# Mutating a nanobody against a phage protein

The surface this nanobody covered on its target, a phage protein, was mostly helical, with charged and polar side chains around a tyrosine and a few aliphatic residues.

Target sequence: MELKDFTEKEQEQINQGLSTAEISDKEAAKKILALVPEEWIKRIPFFVRGHATTKTVERVAKQYPELYAVAKQQGELPDKEREELRVIMTSIFEEKMNKHKIK

Starting nanobody: EVQLVESGGGVVQPGGSLRLSCAASGFLSSVDPLYWYRQAAGIERELIASIVVSRRIKYADSVKGRFTISRDNSENTMYLQMNSLRAEDTGLYYCVKSPYWRASGPPDEDDAHWGQGTLVTVSS

Folding the sequences together gives this model.
């Protein structure tokens, strides 16, 4: 298989050493949720935890589409985007915990 | 649904200062993107400042160093401190809440919530 067998976009990515594939929304959400302390997530009742965390990541994907696109790339989040997402995610969790008086 | 009301506009001499306020009624999350726009007569609206979770602040080059955007979540209010005002700063100033943040440029105006504006006149 030669370089010319790929699309123009794929050829450009290969020449730059970039992956041609995105990860799933589920894997991107896992990457983003890992930025929140595990003990904060465990404070959510187990039977609603999946829904609550999914809704939070969907909110971030809608409000910060460029950051979410970075999370959809293979590999670890770059340092700058990781810190930005961490601040956003922890701010949302703190807001929810204060609103619901979760300790 | 949020409602935004600007205040603090007025007439000021060149070199003077004004502080604009944008009060929000209803829920306003600390992660919601907020903006100040201005519009001079006969000119397109200009994005002049933006703020998301107090650490992500951007300014247009025309106001950088003179204007300061800030936010007080306890009072549900955003501010624009305007110093060293010039005649070209005259215009109608709007506060804006957008559904999303975009580092590459201003948000789509059609999806945003706009205040009604407060008039700033810089005149000798």
């Amino acid at each position: 298989m030669e370089l010319k067998d790929f699309t123009e976009k794929e050829q450009e990515q290969i020449n730059q050493g970039l992956s041609t594939a995105e990860i799933s929304d589920k894997e991107a959400a896992k990457k983003i949720l890992a930025l929140v302390p595990e003990e904060w997530i465990k404070r959510i009742p187990f039977f609603v935890r999946g829904h609550a965390t999914t809704k939070t990541v969907e909110r971030v994907a809608k409000q910060y589409p460029e950051l979410y696109a970075v999370a959809k790339q293979q590999g670890e989040l770059p340092d700058k985007e990781r810190e930005e997402l961490r601040v956003i995610m922890t701010s949302i969790f703190e807001e929810k915990m204060n609103k619901h008086k979760i300790k | 649904e949020v409602q935004l009301v600007e205040s603090g506009g007025g007439v000021v001499q060149p070199g003077g200062s004004l502080r604009l306020s944008c009060a929000a009624s209803g829920f306003l999350s600390s992660v919601d993107p907020l903006y100040w726009y201005r519009q001079a007569a006969g000119i397109e609206r200009e994005l002049i400042a933006s703020i998301v979770v107090s650490r992500r602040i951007k300014y247009a080059d025309s106001v950088k160093g003179r204007f300061t955007i800030s936010r007080d979540n306890s009072e549900n209010t955003m501010y624009l401190q305007m110093n060293s005002l010039r005649a070209e700063d005259t215009g109608l100033y709007y506060c804006v809440k957008s559904p999303y943040w975009r580092a590459s440029g201003p948000p789509d105006e059609d999806d945003a919530h706009w205040g009604q504006g407060t008039l700033v006149t810089v005149s000798s």

All structures and outcomes were computed rather than measured, with each effect judged by comparing predicted interfaces. Numbering runs sequentially along each chain, not by an antibody scheme. Each mutant was made from the current lead, initially the starting nanobody.

## S104Y

Ser104, in the binder's CDR3, hydrogen-bonded to target Glu66. Predicted affinity after S104Y stood far below that of the current lead. The mutant could not be placed reliably on the target, so I can only suggest that the ring was too bulky here.

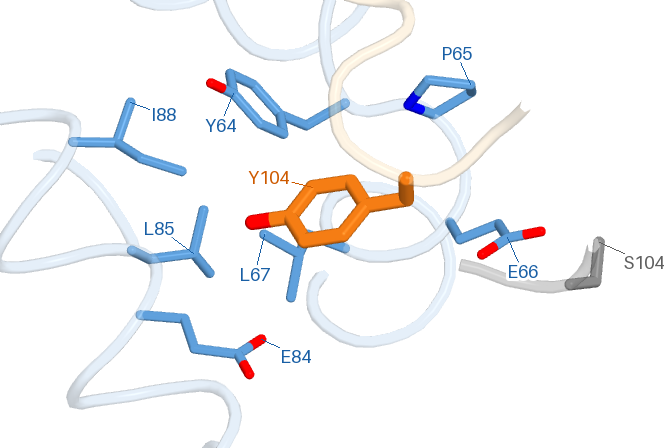
S104Y overlaid on the earlier pose near target Tyr64, Glu66 and Leu67, with the old side chain gray, the new one orange and target residues blue. Here and below, any dashes link polar atoms that lie close in one sampled model; the text follows the consensus of the predictions, so the two can differ.

## V31L, P33L and R56W

In CDR1, Val31 lay against target Ile88 and Ile92 and made a backbone hydrogen bond with Tyr64, while Pro33 grazed target Gln63. CDR2's Arg56 formed a salt bridge with target Glu84. This mutant was classed as affinity-reducing in the prediction. No dependable pose emerged. Three larger side chains may have crowded the interface, but none could be blamed individually.

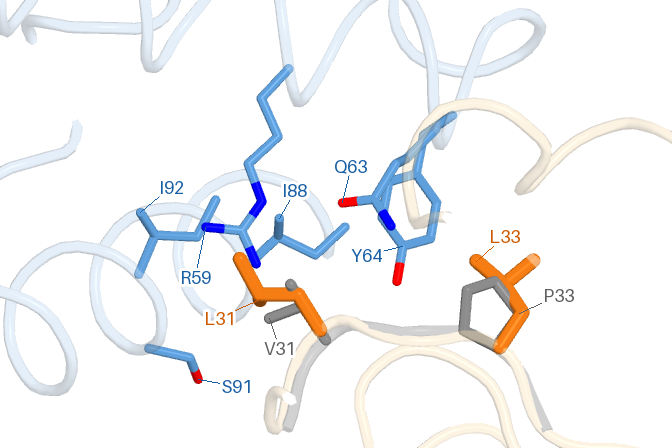
V31L and P33L overlaid on the earlier pose, near target Gln63, Tyr64, Ile88 and Ile92.

## G105R

Gly105 in CDR3 had no steady contact with the target. There was reason to expect that G105R made binding much weaker. The mutant's placement was uncertain, and contacts did not explain the loss. Perhaps the loop needed glycine's backbone freedom.

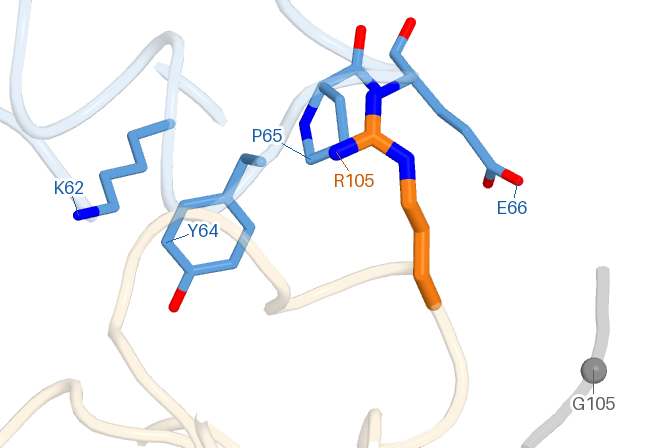
G105R superimposed on the earlier pose, with target Lys62, Tyr64, Pro65 and Glu66.

## D32G, P99Q and Y100L

CDR1's Asp32 hydrogen-bonded to target Gln63. In CDR3, Pro99 brushed target Lys62 and Gln63, and Tyr100 rested on Gln63 and Pro65. The mutations yielded a binder predicted to grip far less firmly than the current lead. Its binding geometry was unresolved. Removing a hydrogen-bonding group and an aromatic ring together plausibly stripped support from around Gln63.

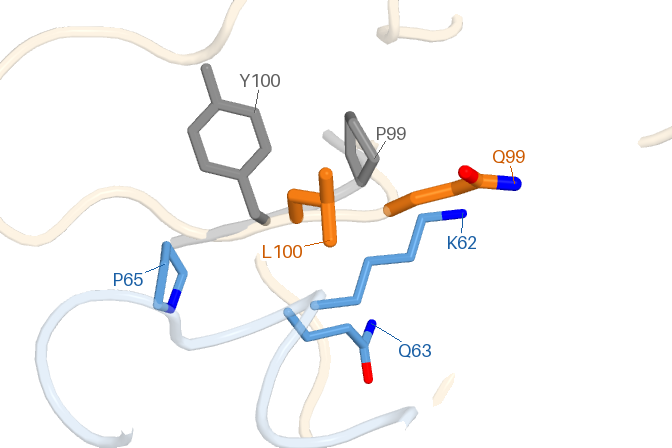
Y100L and P99Q laid onto the earlier pose beside target Lys62, Gln63 and Pro65.

## R56K

Binder Arg56 both leaned against target Glu84 and paired with its charge. The R56K mutant's computed affinity appeared much lower than the current lead's. There was no trustworthy pose to inspect, but positive charge alone evidently did not suffice. Side-chain shape may have mattered more.

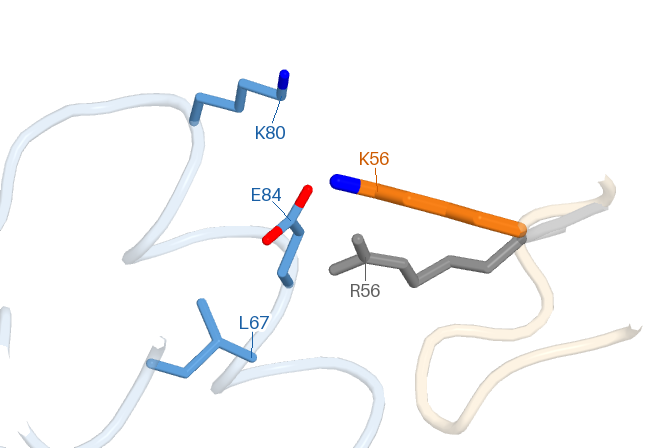
R56K overlaid on the earlier pose, with target Leu67, Lys80 and Glu84.

## A103P

Ala103 in CDR3 made a backbone hydrogen bond to target Glu66. Modelled affinity after A103P fell below the current lead's. The new contacts were uncertain, but proline lacks an amide hydrogen and restricts the backbone, and either property could have disturbed that bond.

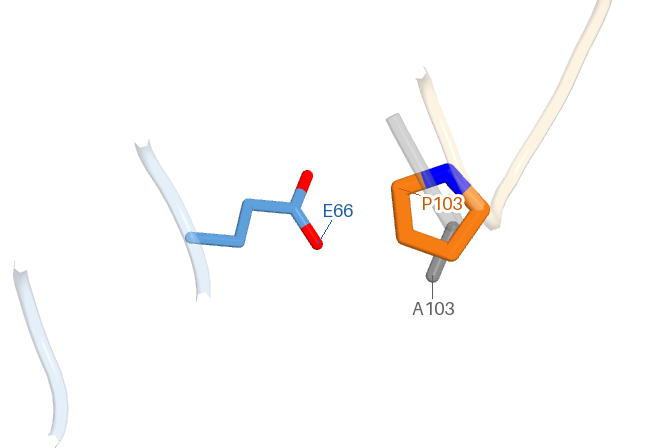
A103P beside target Glu66.

## V53T

Val53 in CDR2 sat against target Val87. The prediction classed V53T as strongly affinity-reducing, and gave no reliable arrangement of the complex. Threonine is about valine's size, so the likely problem was a hydroxyl replacing a methyl at a hydrophobic contact.

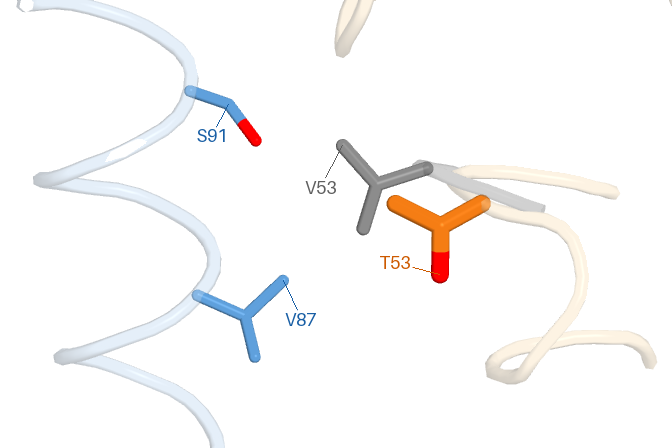
V53T superimposed on the earlier pose near target Val87 and Ser91.

## V52F

The neighbouring binder residue, Val52, touched target Tyr64. V52F was expected to weaken binding greatly. The mutant found no convincing pose, possibly because a phenyl ring could not fit a space suited to valine.

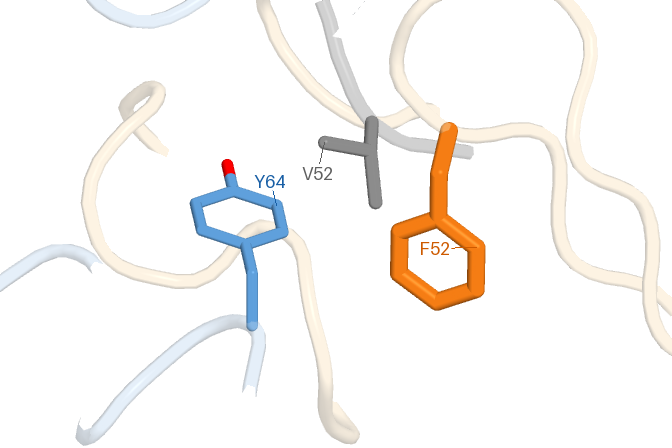
V52F beside target Tyr64.

## R56I, K58R and P99E

The starting nanobody was still the current lead. Its Arg56 paired with target Glu84, Lys58 in CDR2 had no consistent partner, and Pro99 skimmed target Lys62 and Gln63. These mutations yielded a binder predicted to grip more firmly, and all three were carried forward.

Ile56 lay against target Glu84 and Ile88, and Glu99 made a backbone hydrogen bond to target Gln63. There were apparent costs: binder Arg58 and Arg55 sat near like charges, target Lys80 and Arg86 respectively. Binder Tyr100 also lost touch with target Pro65, and Ser104 lost its bond to Glu66. The added hydrophobic contact and backbone bond may have outweighed these, though no single mutation could take the credit.

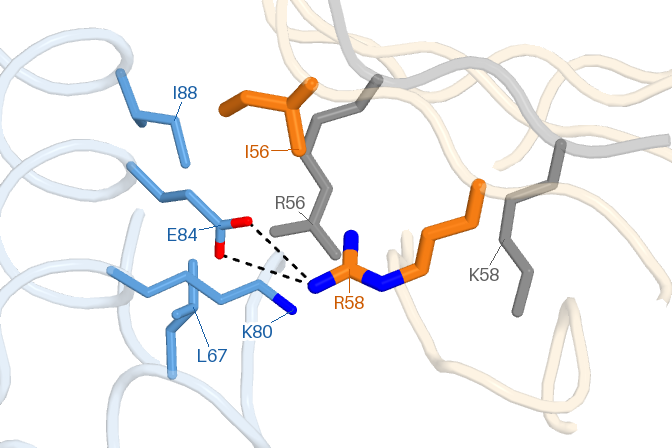
R56I and K58R with target Leu67, Lys80, Glu84 and Ile88.

## R55T, W101Y and R102Y

CDR2's Arg55 touched target Val87, close to Arg86. In CDR3, Trp101 lay on target Tyr64 and bonded backbone to backbone with Gln63, while Arg102 rested on target Pro65. This mutant's predicted affinity appeared higher, and it became the current lead.

Thr55 only grazed Val87, Tyr101 kept both of tryptophan's interactions, and Tyr102 covered Pro65 and Glu66. Relief of repulsion from Arg86 and broader contact by Tyr102 were both plausible contributors, but were not tested separately.

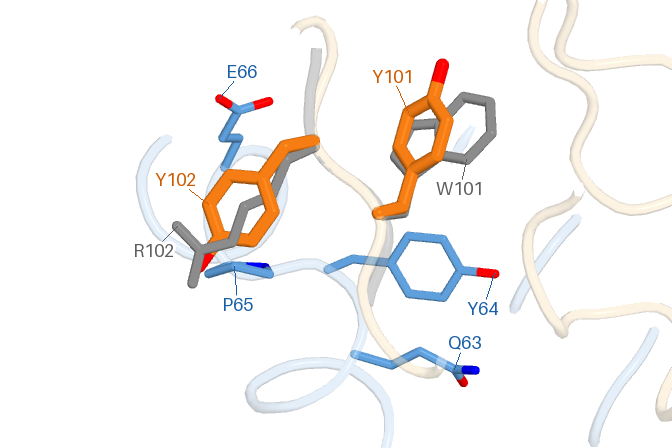
W101Y and R102Y with target Gln63, Tyr64, Pro65 and Glu66.

## S29N

Ser29 in CDR1 hydrogen-bonded to target Arg59 and Glu95. Computed affinity after S29N stood below the current lead's. Asn29 kept only the bond to Glu95, and binder Val31 lost contact with target Ile88. The shorter serine probably fitted better between its two partners.

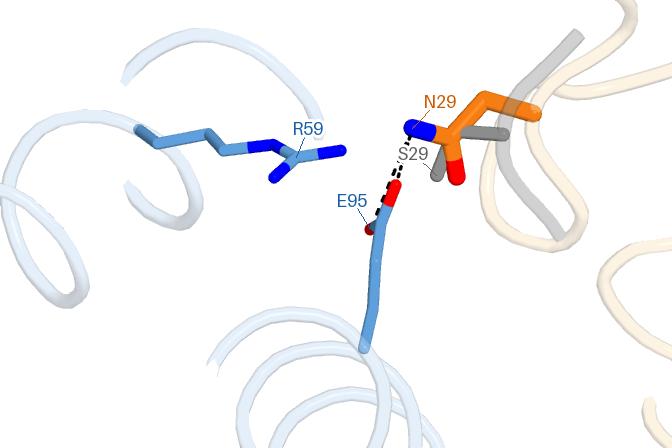
S29N with target Arg59 and Glu95.

## Y101G

Binder Tyr101 rested against target Tyr64 and shared a main-chain hydrogen bond with Gln63. Y101G was classed as sharply reducing predicted affinity.

The hydrogen bond survived, but position 101 no longer touched Tyr64. Binder Tyr102 traded target Pro65 for Tyr64 and Leu67, Ala103 lost its bond to target Glu66, and Val31 gained a backbone bond to target Gln63. This rearrangement suggested that the ring both supplied contact and kept CDR3 in register.

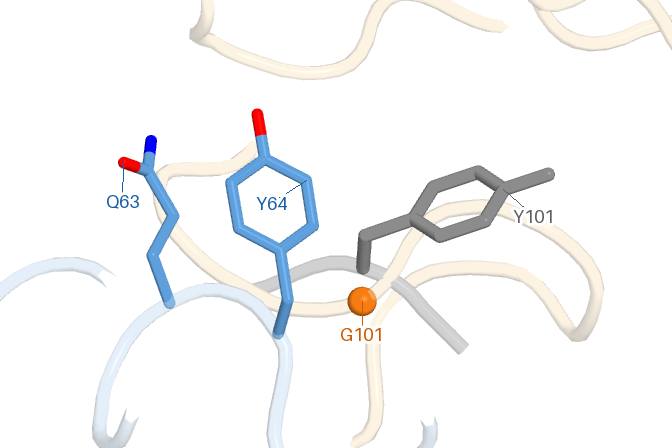
Y101G with target Gln63 and Tyr64.

## E99H

Binder Glu99 made a backbone hydrogen bond to target Gln63. There was reason to expect stronger binding from E99H, and the mutant became the current lead.

His99 kept that bond and also pressed against Gln63, as did binder Tyr100. Binder Ser104 now bonded to target Glu66 through both backbone and side chain. The imidazole ring probably helped seat the whole loop.

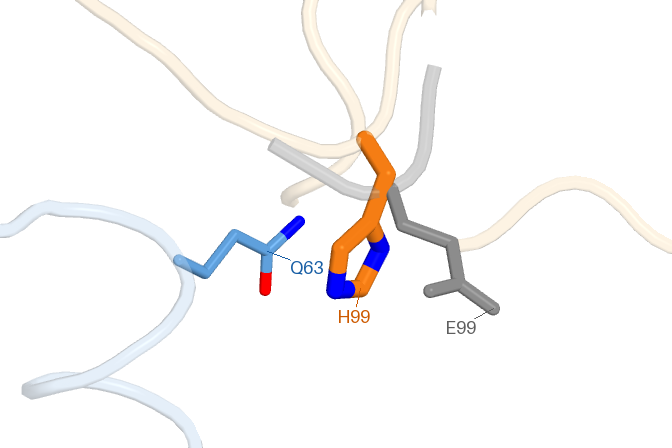
E99H beside target Gln63.

## D32Q

Binder Asp32 hydrogen-bonded to that same Gln63. D32Q yielded a binder modelled as gripping much less firmly than the current lead. Gln32 made only glancing contact with Gln63, binder His99 and Tyr100 stopped pressing against it, and Ser104 lost its backbone bond to target Glu66. The short carboxylate seemed to organize contacts beyond its own.

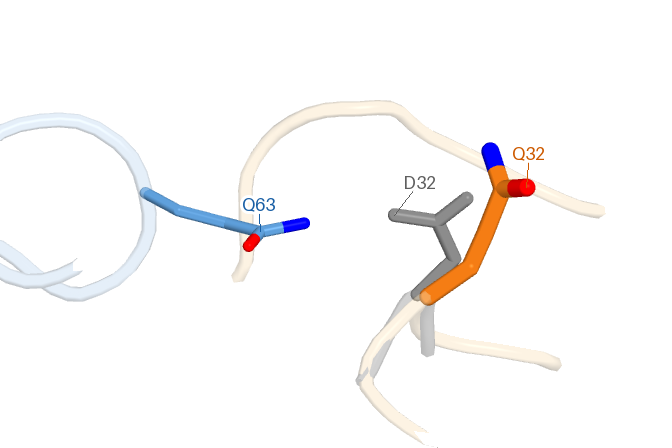
D32Q beside target Gln63.

## V31M

Binder Val31 nestled against target Ile88 and Ile92, with backbone hydrogen bonds to Gln63 and Tyr64. The V31M mutant's predicted affinity looked far lower than the current lead's, and its position on the target was unclear. Compact, beta-branched valine probably suited this site, which would also fit the earlier mutant containing V31L.

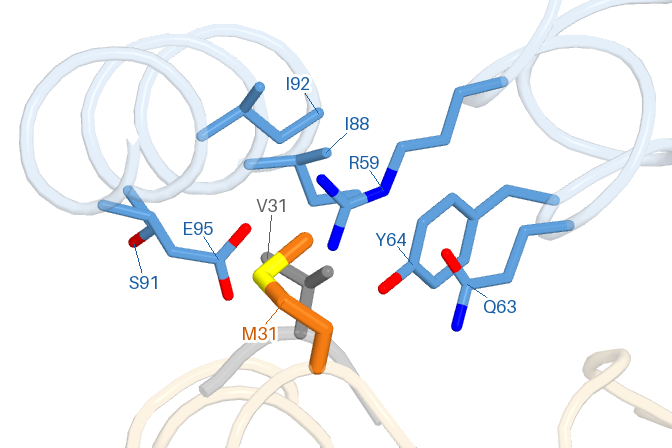
V31M with target Gln63, Tyr64, Ile88 and Ile92 among the surrounding residues.

## S30R

Ser30 in CDR1 lightly brushed target Ser91 and Glu95. Predicted affinity after S30R stood about level with the current lead's, and the mutation was not kept. Arg30 formed a salt bridge with target Glu94, whose benefit may have been offset by desolvating and ordering a long side chain.

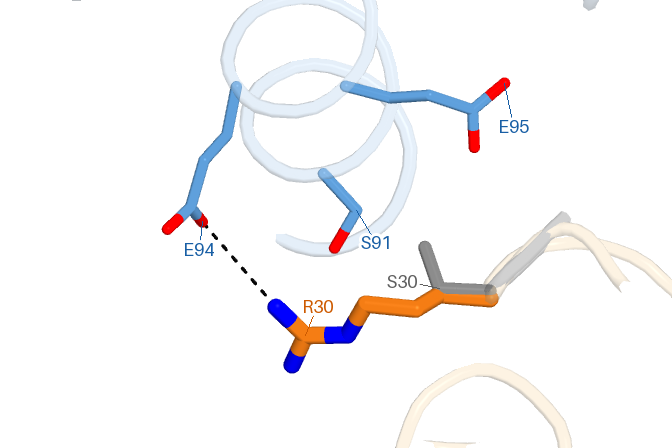
S30R with target Ser91, Glu94 and Glu95.

## What this target wants from a binder

The best design carried R55T, R56I, K58R, P99H, W101Y and R102Y. It had a confidently modelled interface and was predicted to bind far better than the start.

Final sequence: EVQLVESGGGVVQPGGSLRLSCAASGFLSSVDPLYWYRQAAGIERELIASIVVSTIIRYADSVKGRFTISRDNSENTMYLQMNSLRAEDTGLYYCVKSHYYYASGPPDEDDAHWGQGTLVTVSS

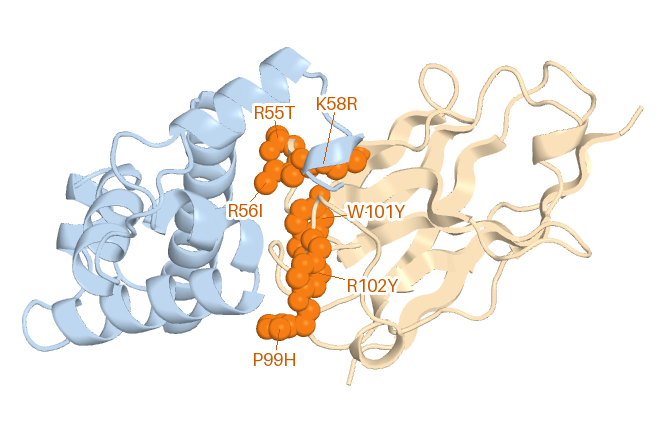
The final complex, with the target pale blue, the binder pale orange and side chains that differ from the start as orange spheres.

The predictions favored a binder that surrounded the target's Gln63 to Glu66 stretch. That meant aspartate at binder position 32, histidine at 99, an aromatic ring at 101, and small residues at 103 and 104 able to hydrogen-bond to Glu66. Tyrosines at 100 and 102 added contact, though neither was tested alone.

On the hydrophobic patch of target Tyr64, Val87, Ile88 and Ile92, they favored valines at binder positions 31, 52 and 53. Isoleucine at 56 joined them as part of a combined change, so the original salt bridge appeared dispensable. Nearby, binder Ser29 bridged target Arg59 and Glu95, with Phe27 also resting on Glu95.

The predictions argued against extra bulk at binder positions 29, 31, 32, 52, 104 and 105, a hydroxyl at 53, lysine at 56, glycine at 101 and proline at 103. An added salt bridge from position 30 brought no predicted gain.